Student: My starting design is a 91-residue minibinder: SALEAMAAFFIDTQRNNMRNAMREKDHDKLEAVAKLVKRRAGLGGLTDELIRLAREFRGASDREQRRLARRILRALERIKREFLRELRAAQ

Its target is the FKBP-type PPIase domain of trigger factor from Mycoplasmoides gallisepticum: GDIAFLDFSGEIDNKAFEGGKAKNYELEIGSNSFIPGFEDQMVGMKVGEKRDLNLTFPKDYHEKTYAGKPVLFKVKLNSIKEVQLP

A model of the two together, with the target as the first chain:
Amino acid sequence: GDIAFLDFSGEIDNKAFEGGKAKNYELEIGSNSFIPGFEDQMVGMKVGEKRDLNLTFPKDYHEKTYAGKPVLFKVKLNSIKEVQLP
Amino acid sequence: SALEAMAAFFIDTQRNNMRNAMREKDHDKLEAVAKLVKRRAGLGGLTDELIRLAREFRGASDREQRRLARRILRALERIKREFLRELRAAQ
């Protein structure tokens, strides 16, 4: 699929969590292997749009203070690069 | 699995953050991200080496920084593989 370039920051319990932030992160659309539900909530985003995504850490996540907790990702879509398939 | 996907996402996020820090010469951020990787992934000597490389980057010439950047990115890929391996073994 296409490649989205996005800024994001994550919050748990209304506080930013360390390591949950990136600028111009490259996400291949349709991979769905990275973070469950993340791409589904991006559906319909336009370049330049900011959107809050609501996700939940898996209950068996290795960091117990995050396991099973809701996480809010504040996302900005910077650009999309269409990938031509052979 | 969702657990493996979230763990891989974490490491890939920090790889992006370290690459940007190296490009921007933000040495404090580079070292801080390396320390975060150690806190979250553990992996003893592998993450200790990542921190050592981040510290060396601060004092290195531009030519040596390009060399260190490649080593840092390779170390992160190894850390990612071993982190996932340990998570799978713990299930």

How does the design sit?

Tutor: The structures and binding changes here all come from computational prediction, with no laboratory measurement. The binder's first helix makes most of the contacts. Its M6 and F9 rest on a hydrophobic patch around the target's I35, while its Q14, N16, N17 and N20 hydrogen bond to the target's backbone. From helix 2, R39 forms a salt bridge with the target's E18, and from helix 4, F83 meets the target's H62.

Student: If the working design, our best so far, acquires T to W at position 13, which way would binding move?

Tutor: Downward, the predictions suggest. The binder's T13 rests against the target's F8, and with tryptophan the candidate has no reliable pose. The large indole probably lacks room between helix and target.

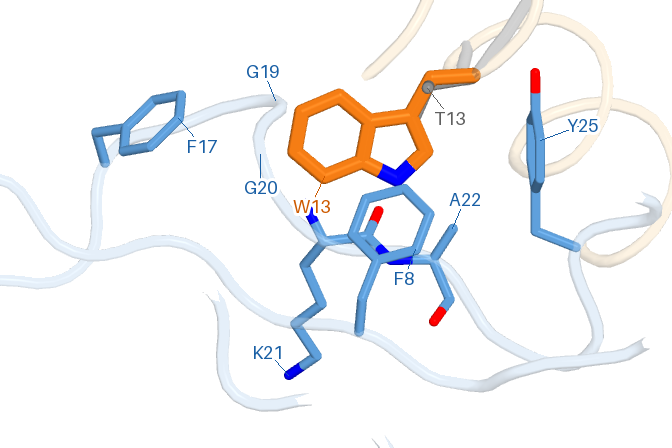
T to W at position 13, overlaid on the earlier pose near target F8 and Y25, with the old side chain gray, the new one orange and target residues blue. Dashes in these pictures mark polar contacts in a single prediction; some don't hold up in repeat predictions, and the text doesn't count them.

Student: Would I regret ordering N to Q at position 16?

Tutor: Probably; predicted binding gets worse. The binder's N16 hydrogen bonds to the backbone of target K23 and lies against target Y25. Glutamine keeps the amide, but no convincing complex emerges. Its extra methylene may put that amide out of register.

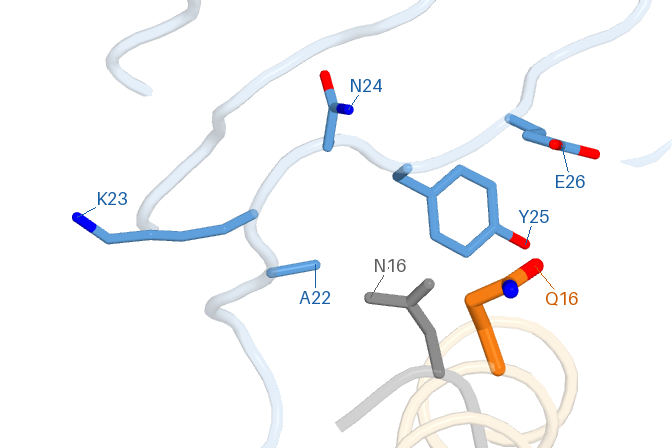
N to Q at position 16, beside target K23 and Y25.

Student: Would ordering N to Y at position 17 give me a better binder?

Tutor: No, a worse one is predicted. The binder's N17 hydrogen bonds to the backbone of target K21, whereas the tyrosine candidate cannot be placed with confidence. A compact amide seems better suited to approaching that strand.

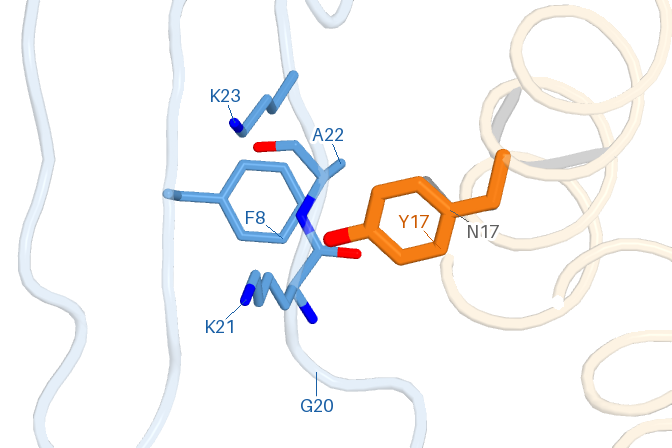
N to Y at position 17, overlaid on the earlier pose near target K21 and A22.

Student: What is your best estimate for T to D at position 13: does it strengthen, weaken or preserve binding?

Tutor: It weakens it, by the computed estimate, and the pose becomes uncertain. Threonine offers the target's F8 a little nonpolar surface, while aspartate would bring a charge that is presumably costly to shield from water.

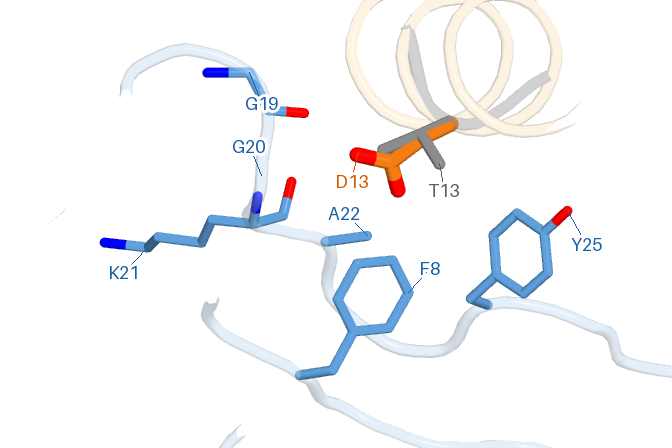
T to D at position 13, overlaid on the earlier pose near target F8 and A22.

Student: Suppose the working design acquires N to H at position 16. Where does binding go?

Tutor: Sharply upward in the prediction, so this mutation is carried forward. Like asparagine, histidine bonds to the backbone of target K23 and touches target Y25, while the binder's N20 loses its own bond to that backbone. The imidazole may lie better against the tyrosine ring, but the contacts don't explain so large a gain.

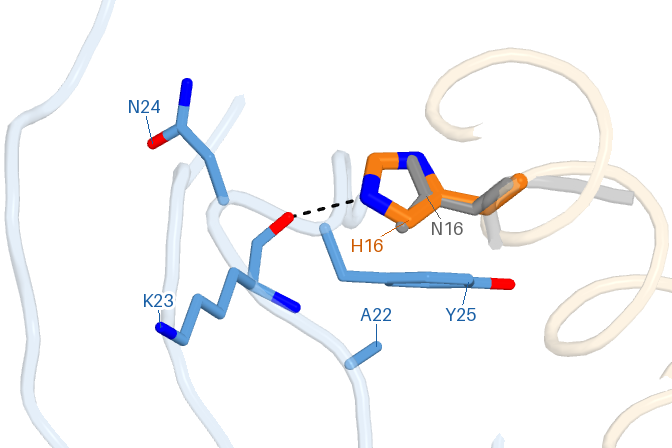
N to H at position 16, beside target K23 and Y25.

Student: Is F to Y at position 83 something I'd regret ordering?

Tutor: Not really; predicted binding is about unchanged. The ring still leans on the target's H62 and adds a hydrogen bond to it, which may merely replace one to water. The working design keeps F83.

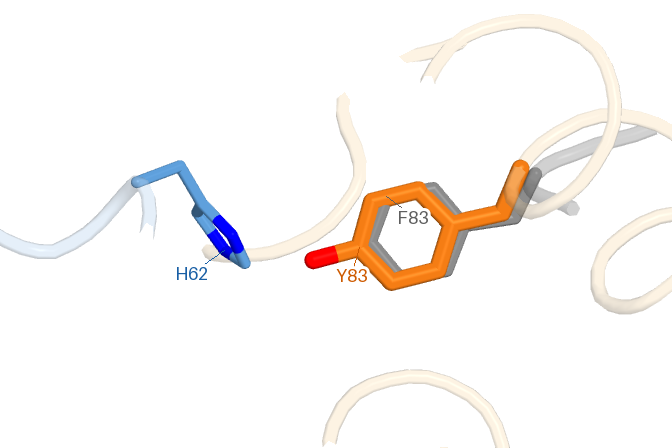
F to Y at position 83, beside target H62.

Student: Would M to N at position 6 give me a better binder than I have now?

Tutor: No, it is predicted to be far worse. The binder's M6 nestles among the target's I35, F57, P58 and Y61, and asparagine yields no dependable pose. A shorter, polar side chain probably cannot cover this greasy surface.

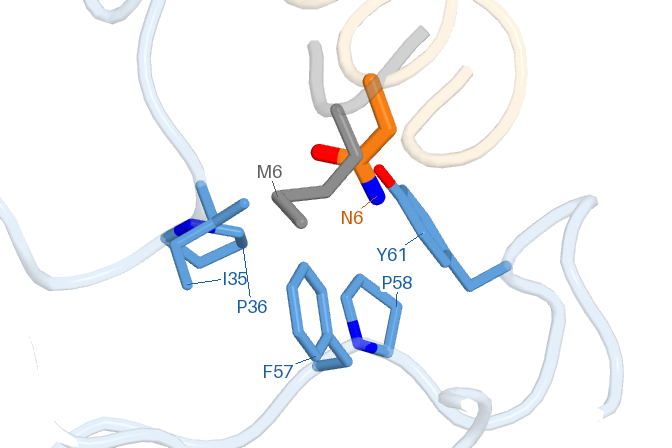
M to N at position 6, among target I35, F57, P58 and Y61.

Student: How do you estimate F to L at position 9 affects binding?

Tutor: It weakens it greatly, as modelled. In the working design, F9 touches the target's F8, F34, I35 and F73, of which leucine retains only F34. The binder's A5 also loses contact with target P36. Being hydrophobic is apparently insufficient without the ring's reach and flat shape.

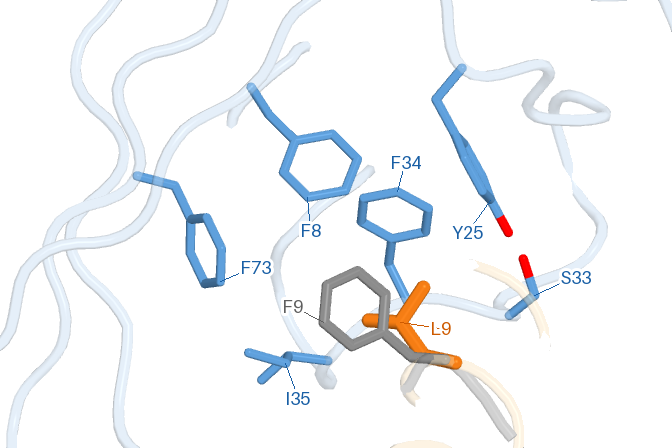
F to L at position 9, among target F8, F34, I35 and F73.

Student: With F to I at position 83, which direction would binding move?

Tutor: Downward is the expectation. Phenylalanine reaches the target's H62, but isoleucine makes no consistent contact, and the binder's R40 loses its hydrogen bond to target Y66. Since tyrosine is tolerated here, an aromatic ring seems useful for spanning the gap.

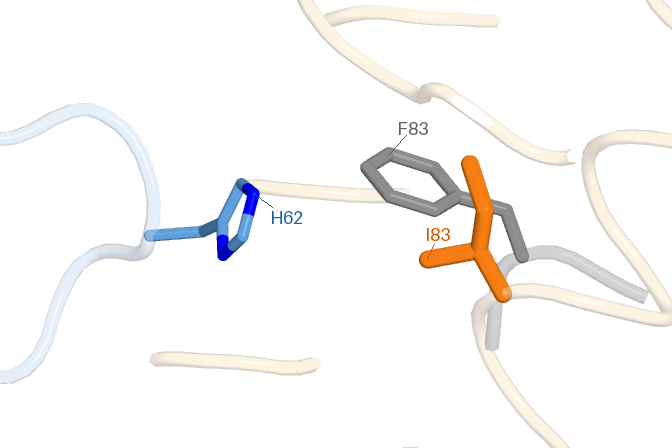
F to I at position 83, beside target H62.

Student: Would I be sorry to order F to Y at position 9?

Tutor: Probably; computed binding gets much worse. Phenylalanine sits among the target's F8, F34, I35 and F73, while tyrosine leaves the binder without a trustworthy placement. The added hydroxyl may crowd that nonpolar cluster or be buried without a partner.

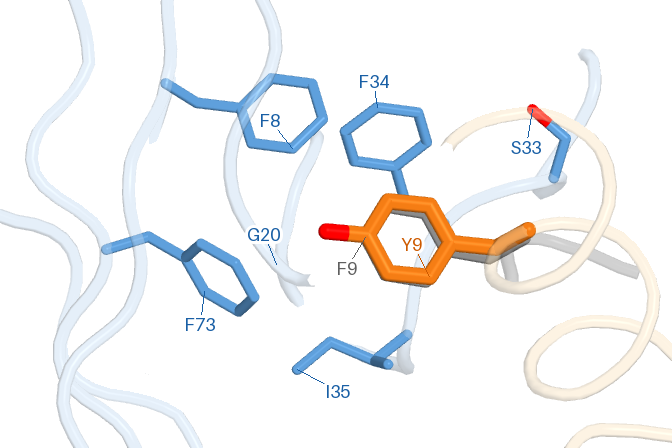
F to Y at position 9, among target F8, F34, I35 and F73.

Student: Would ordering R to F at position 40 get me a better binder?

Tutor: Yes, a better one by prediction, and it becomes the working design. Arginine hydrogen bonds to the backbone of target E18, and both bonds to and rests on target Y66. Phenylalanine instead lies against the target's Y61 and H62, with its own backbone bonding to H62, and the binder's F10 gains contact with target G19. Aromatic packing on this loop appears to outweigh the lost polar contacts.

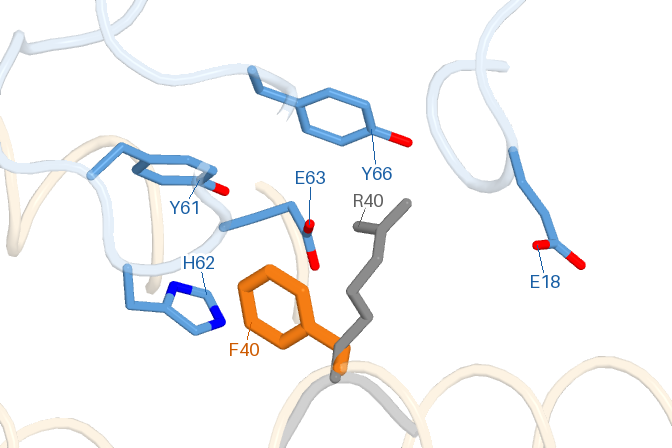
R to F at position 40, near target E18, Y61, H62 and Y66.

Student: Does L to Q at position 3 strengthen, weaken or preserve binding?

Tutor: It preserves it, by this prediction. Glutamine keeps leucine's contacts with the target's D60 and Y61 and adds a hydrogen bond to the backbone of target H62. Stripping water from the amide may cancel that benefit. The working design retains L3.

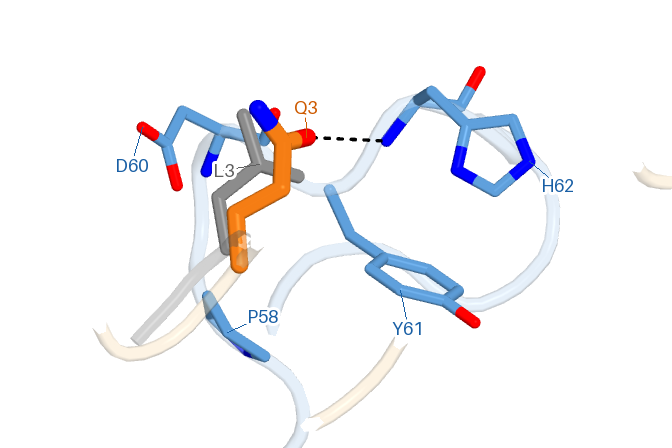
L to Q at position 3, beside target D60, Y61 and H62.

Student: If the working design takes on M to W at position 6, where would binding head?

Tutor: Upward, by a large predicted margin, so the mutation is kept. Tryptophan holds methionine's contacts with the target's I35, F57, P58 and Y61, and extends to its L55, V71 and F73. The broad indole seems to fill a hydrophobic hollow that methionine only partly occupies, which also fits asparagine's poor showing.

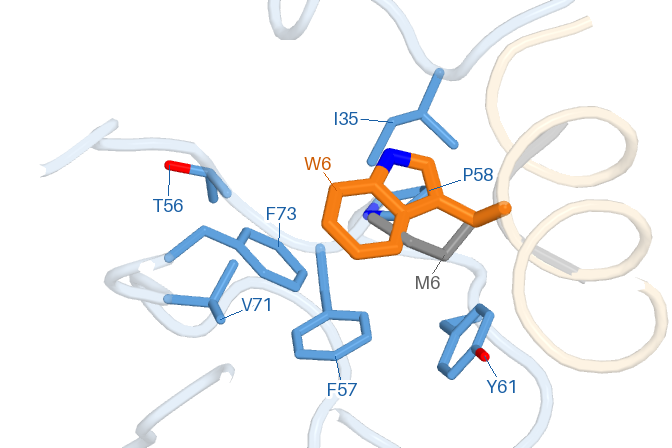
M to W at position 6, among target I35, F57, Y61, V71 and F73.

Student: Is F to Y at position 40 an order I'd regret?

Tutor: Not really; modelled binding stays about level. The ring still meets the target's Y61 and H62, trading the backbone hydrogen bond to H62 for a bond to Y61, and the binder's L87 now touches target H62. The shared ring is probably what matters, and the working design keeps F40.

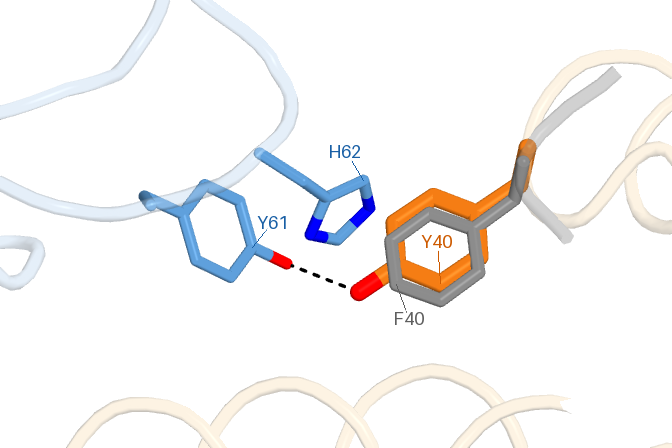
F to Y at position 40, beside target Y61 and H62.

Student: Would going back, H to N at position 16, give me a better binder?

Tutor: No, an equivalent one is expected, so the binder's H16 stays. Both residues bond to the backbone of target K23 and touch target Y25. Histidine's earlier advantage does not show in this background, perhaps because the binder's W6 and F40 now secure the pose well enough with either.

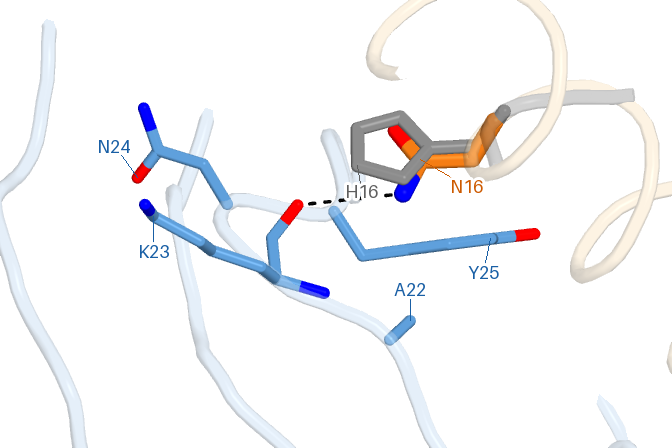
H to N at position 16, beside target K23 and Y25.

Student: Could you estimate what A to T at position 2 does to binding?

Tutor: It preserves it, as computed. Either residue touches the target's P58 from the tip of helix 1, and threonine finds no new partner for its extra atoms. The alanine remains.

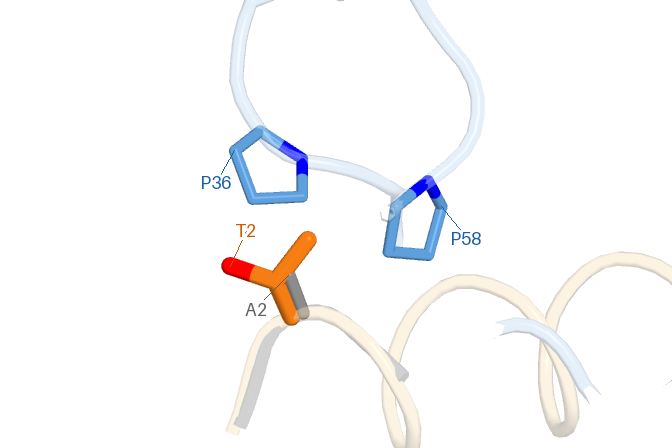
A to T at position 2, near target P36 and P58.

Student: Imagine F to T at position 10 in the working design. Which way does binding shift?

Tutor: Downward, according to the prediction. The binder's F10 covers the target's G19, whereas threonine only grazes target Y61. The binder's F40 leaves target Y61 and H62 for G19, and its W6 picks up target T56. The ring at position 10 may therefore help hold its neighbor from helix 2 in place.

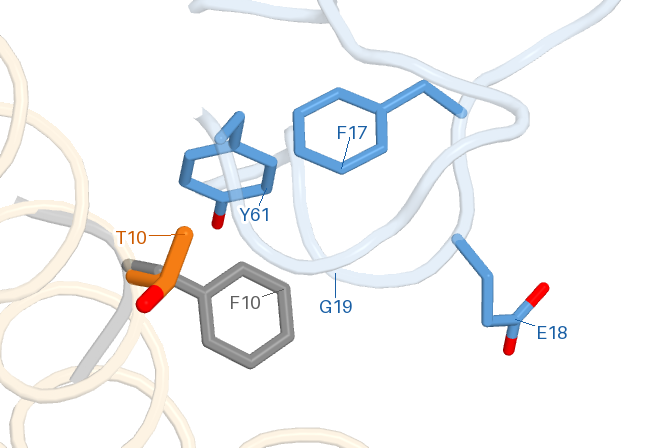
F to T at position 10, near target G19 and Y61.

Student: Would I regret choosing N to W at position 17?

Tutor: Probably; predicted binding falls steeply. Tryptophan keeps the hydrogen bond to the backbone of target K21 and adds packing against target K21 and A22. Elsewhere, the binder's A5 gains target P36, while its Q14 stops resting on target G19. These contacts don't account for such a drop, though with tyrosine also unfavorable, bulk here may disturb how the helix sits.

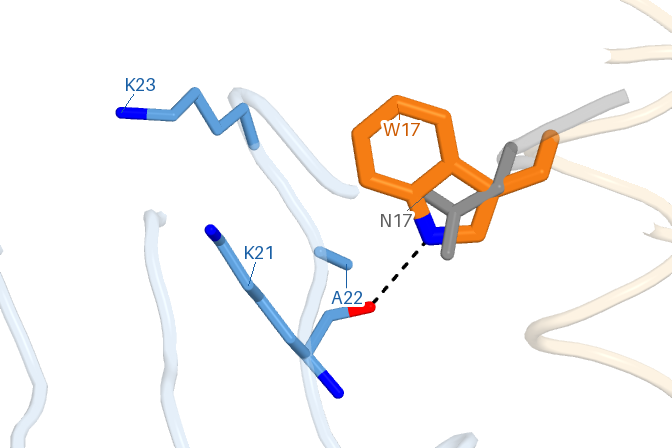
N to W at position 17, beside target K21 and A22.

Student: Would ordering H to W at position 16 improve on my current binder?

Tutor: No, the prediction is a far worse binder. Histidine sits by the target's K23 and Y25, but this candidate adopts a different pose, with tryptophan against the target's P36, P58, D60 and Y61 and hydrogen bonded to D60. The indole may be too large for the original site.

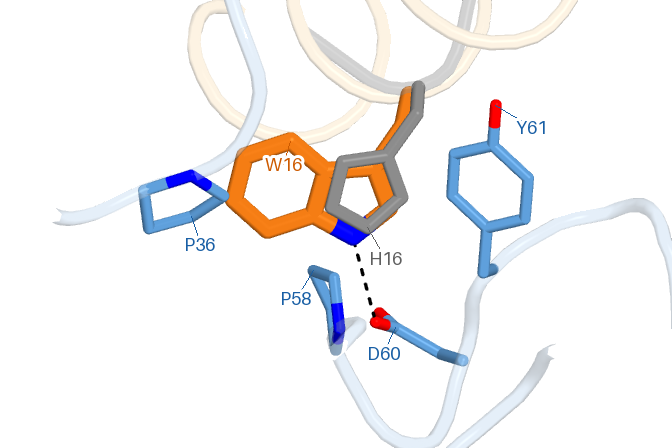
H to W at position 16, with the old binder overlaid on the new pose near target P36, P58, D60 and Y61.

Student: Which design comes out best overall?

Tutor: The one combining N to H at position 16, R to F at position 40 and M to W at position 6. It is predicted to bind far better than the start, with a confidently modelled interface: SALEAWAAFFIDTQRHNMRNAMREKDHDKLEAVAKLVKRFAGLGGLTDELIRLAREFRGASDREQRRLARRILRALERIKREFLRELRAAQ

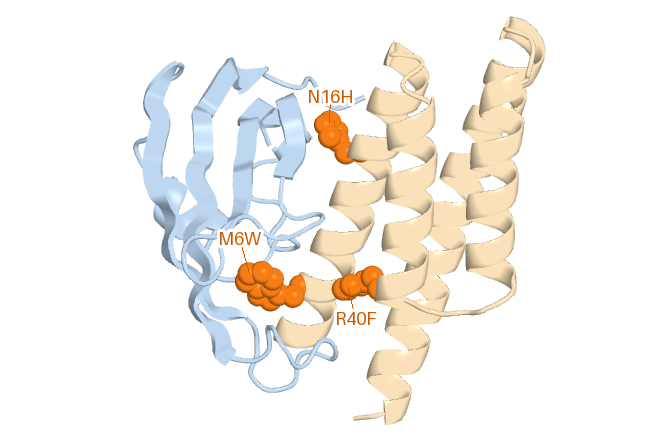
The final complex, with the target pale blue, the binder pale orange and the side chains changed from the start as orange spheres.

Student: So what does this target want from a binder?

Tutor: The predictions favor two hydrophobic anchors on helix 1: tryptophan at position 6, reaching from the target's I35 and F57 to its V71 and F73, and phenylalanine at position 9, against the target's F8 and F34. Around them, they favor phenylalanine at position 10 over target G19, and phenylalanine or tyrosine at positions 40 and 83 by target H62.

Toward the target's K21 to Y25 strand, compact residues fare best: threonine at binder position 13, histidine at 16, where asparagine matches it in the final background, and asparagine at 17. Positions 2 and 3 tolerate the mutations tried.

The predictions argue against bulky aromatics at 13, 16 and 17, aspartate at 13, glutamine at 16, asparagine at 6, leucine or tyrosine at 9, and removing the rings at 10 and 83. Extra hydrogen bonds from positions 3 and 83 bring no clear predicted gain, so matching each side chain's size and shape to its site appears to matter more.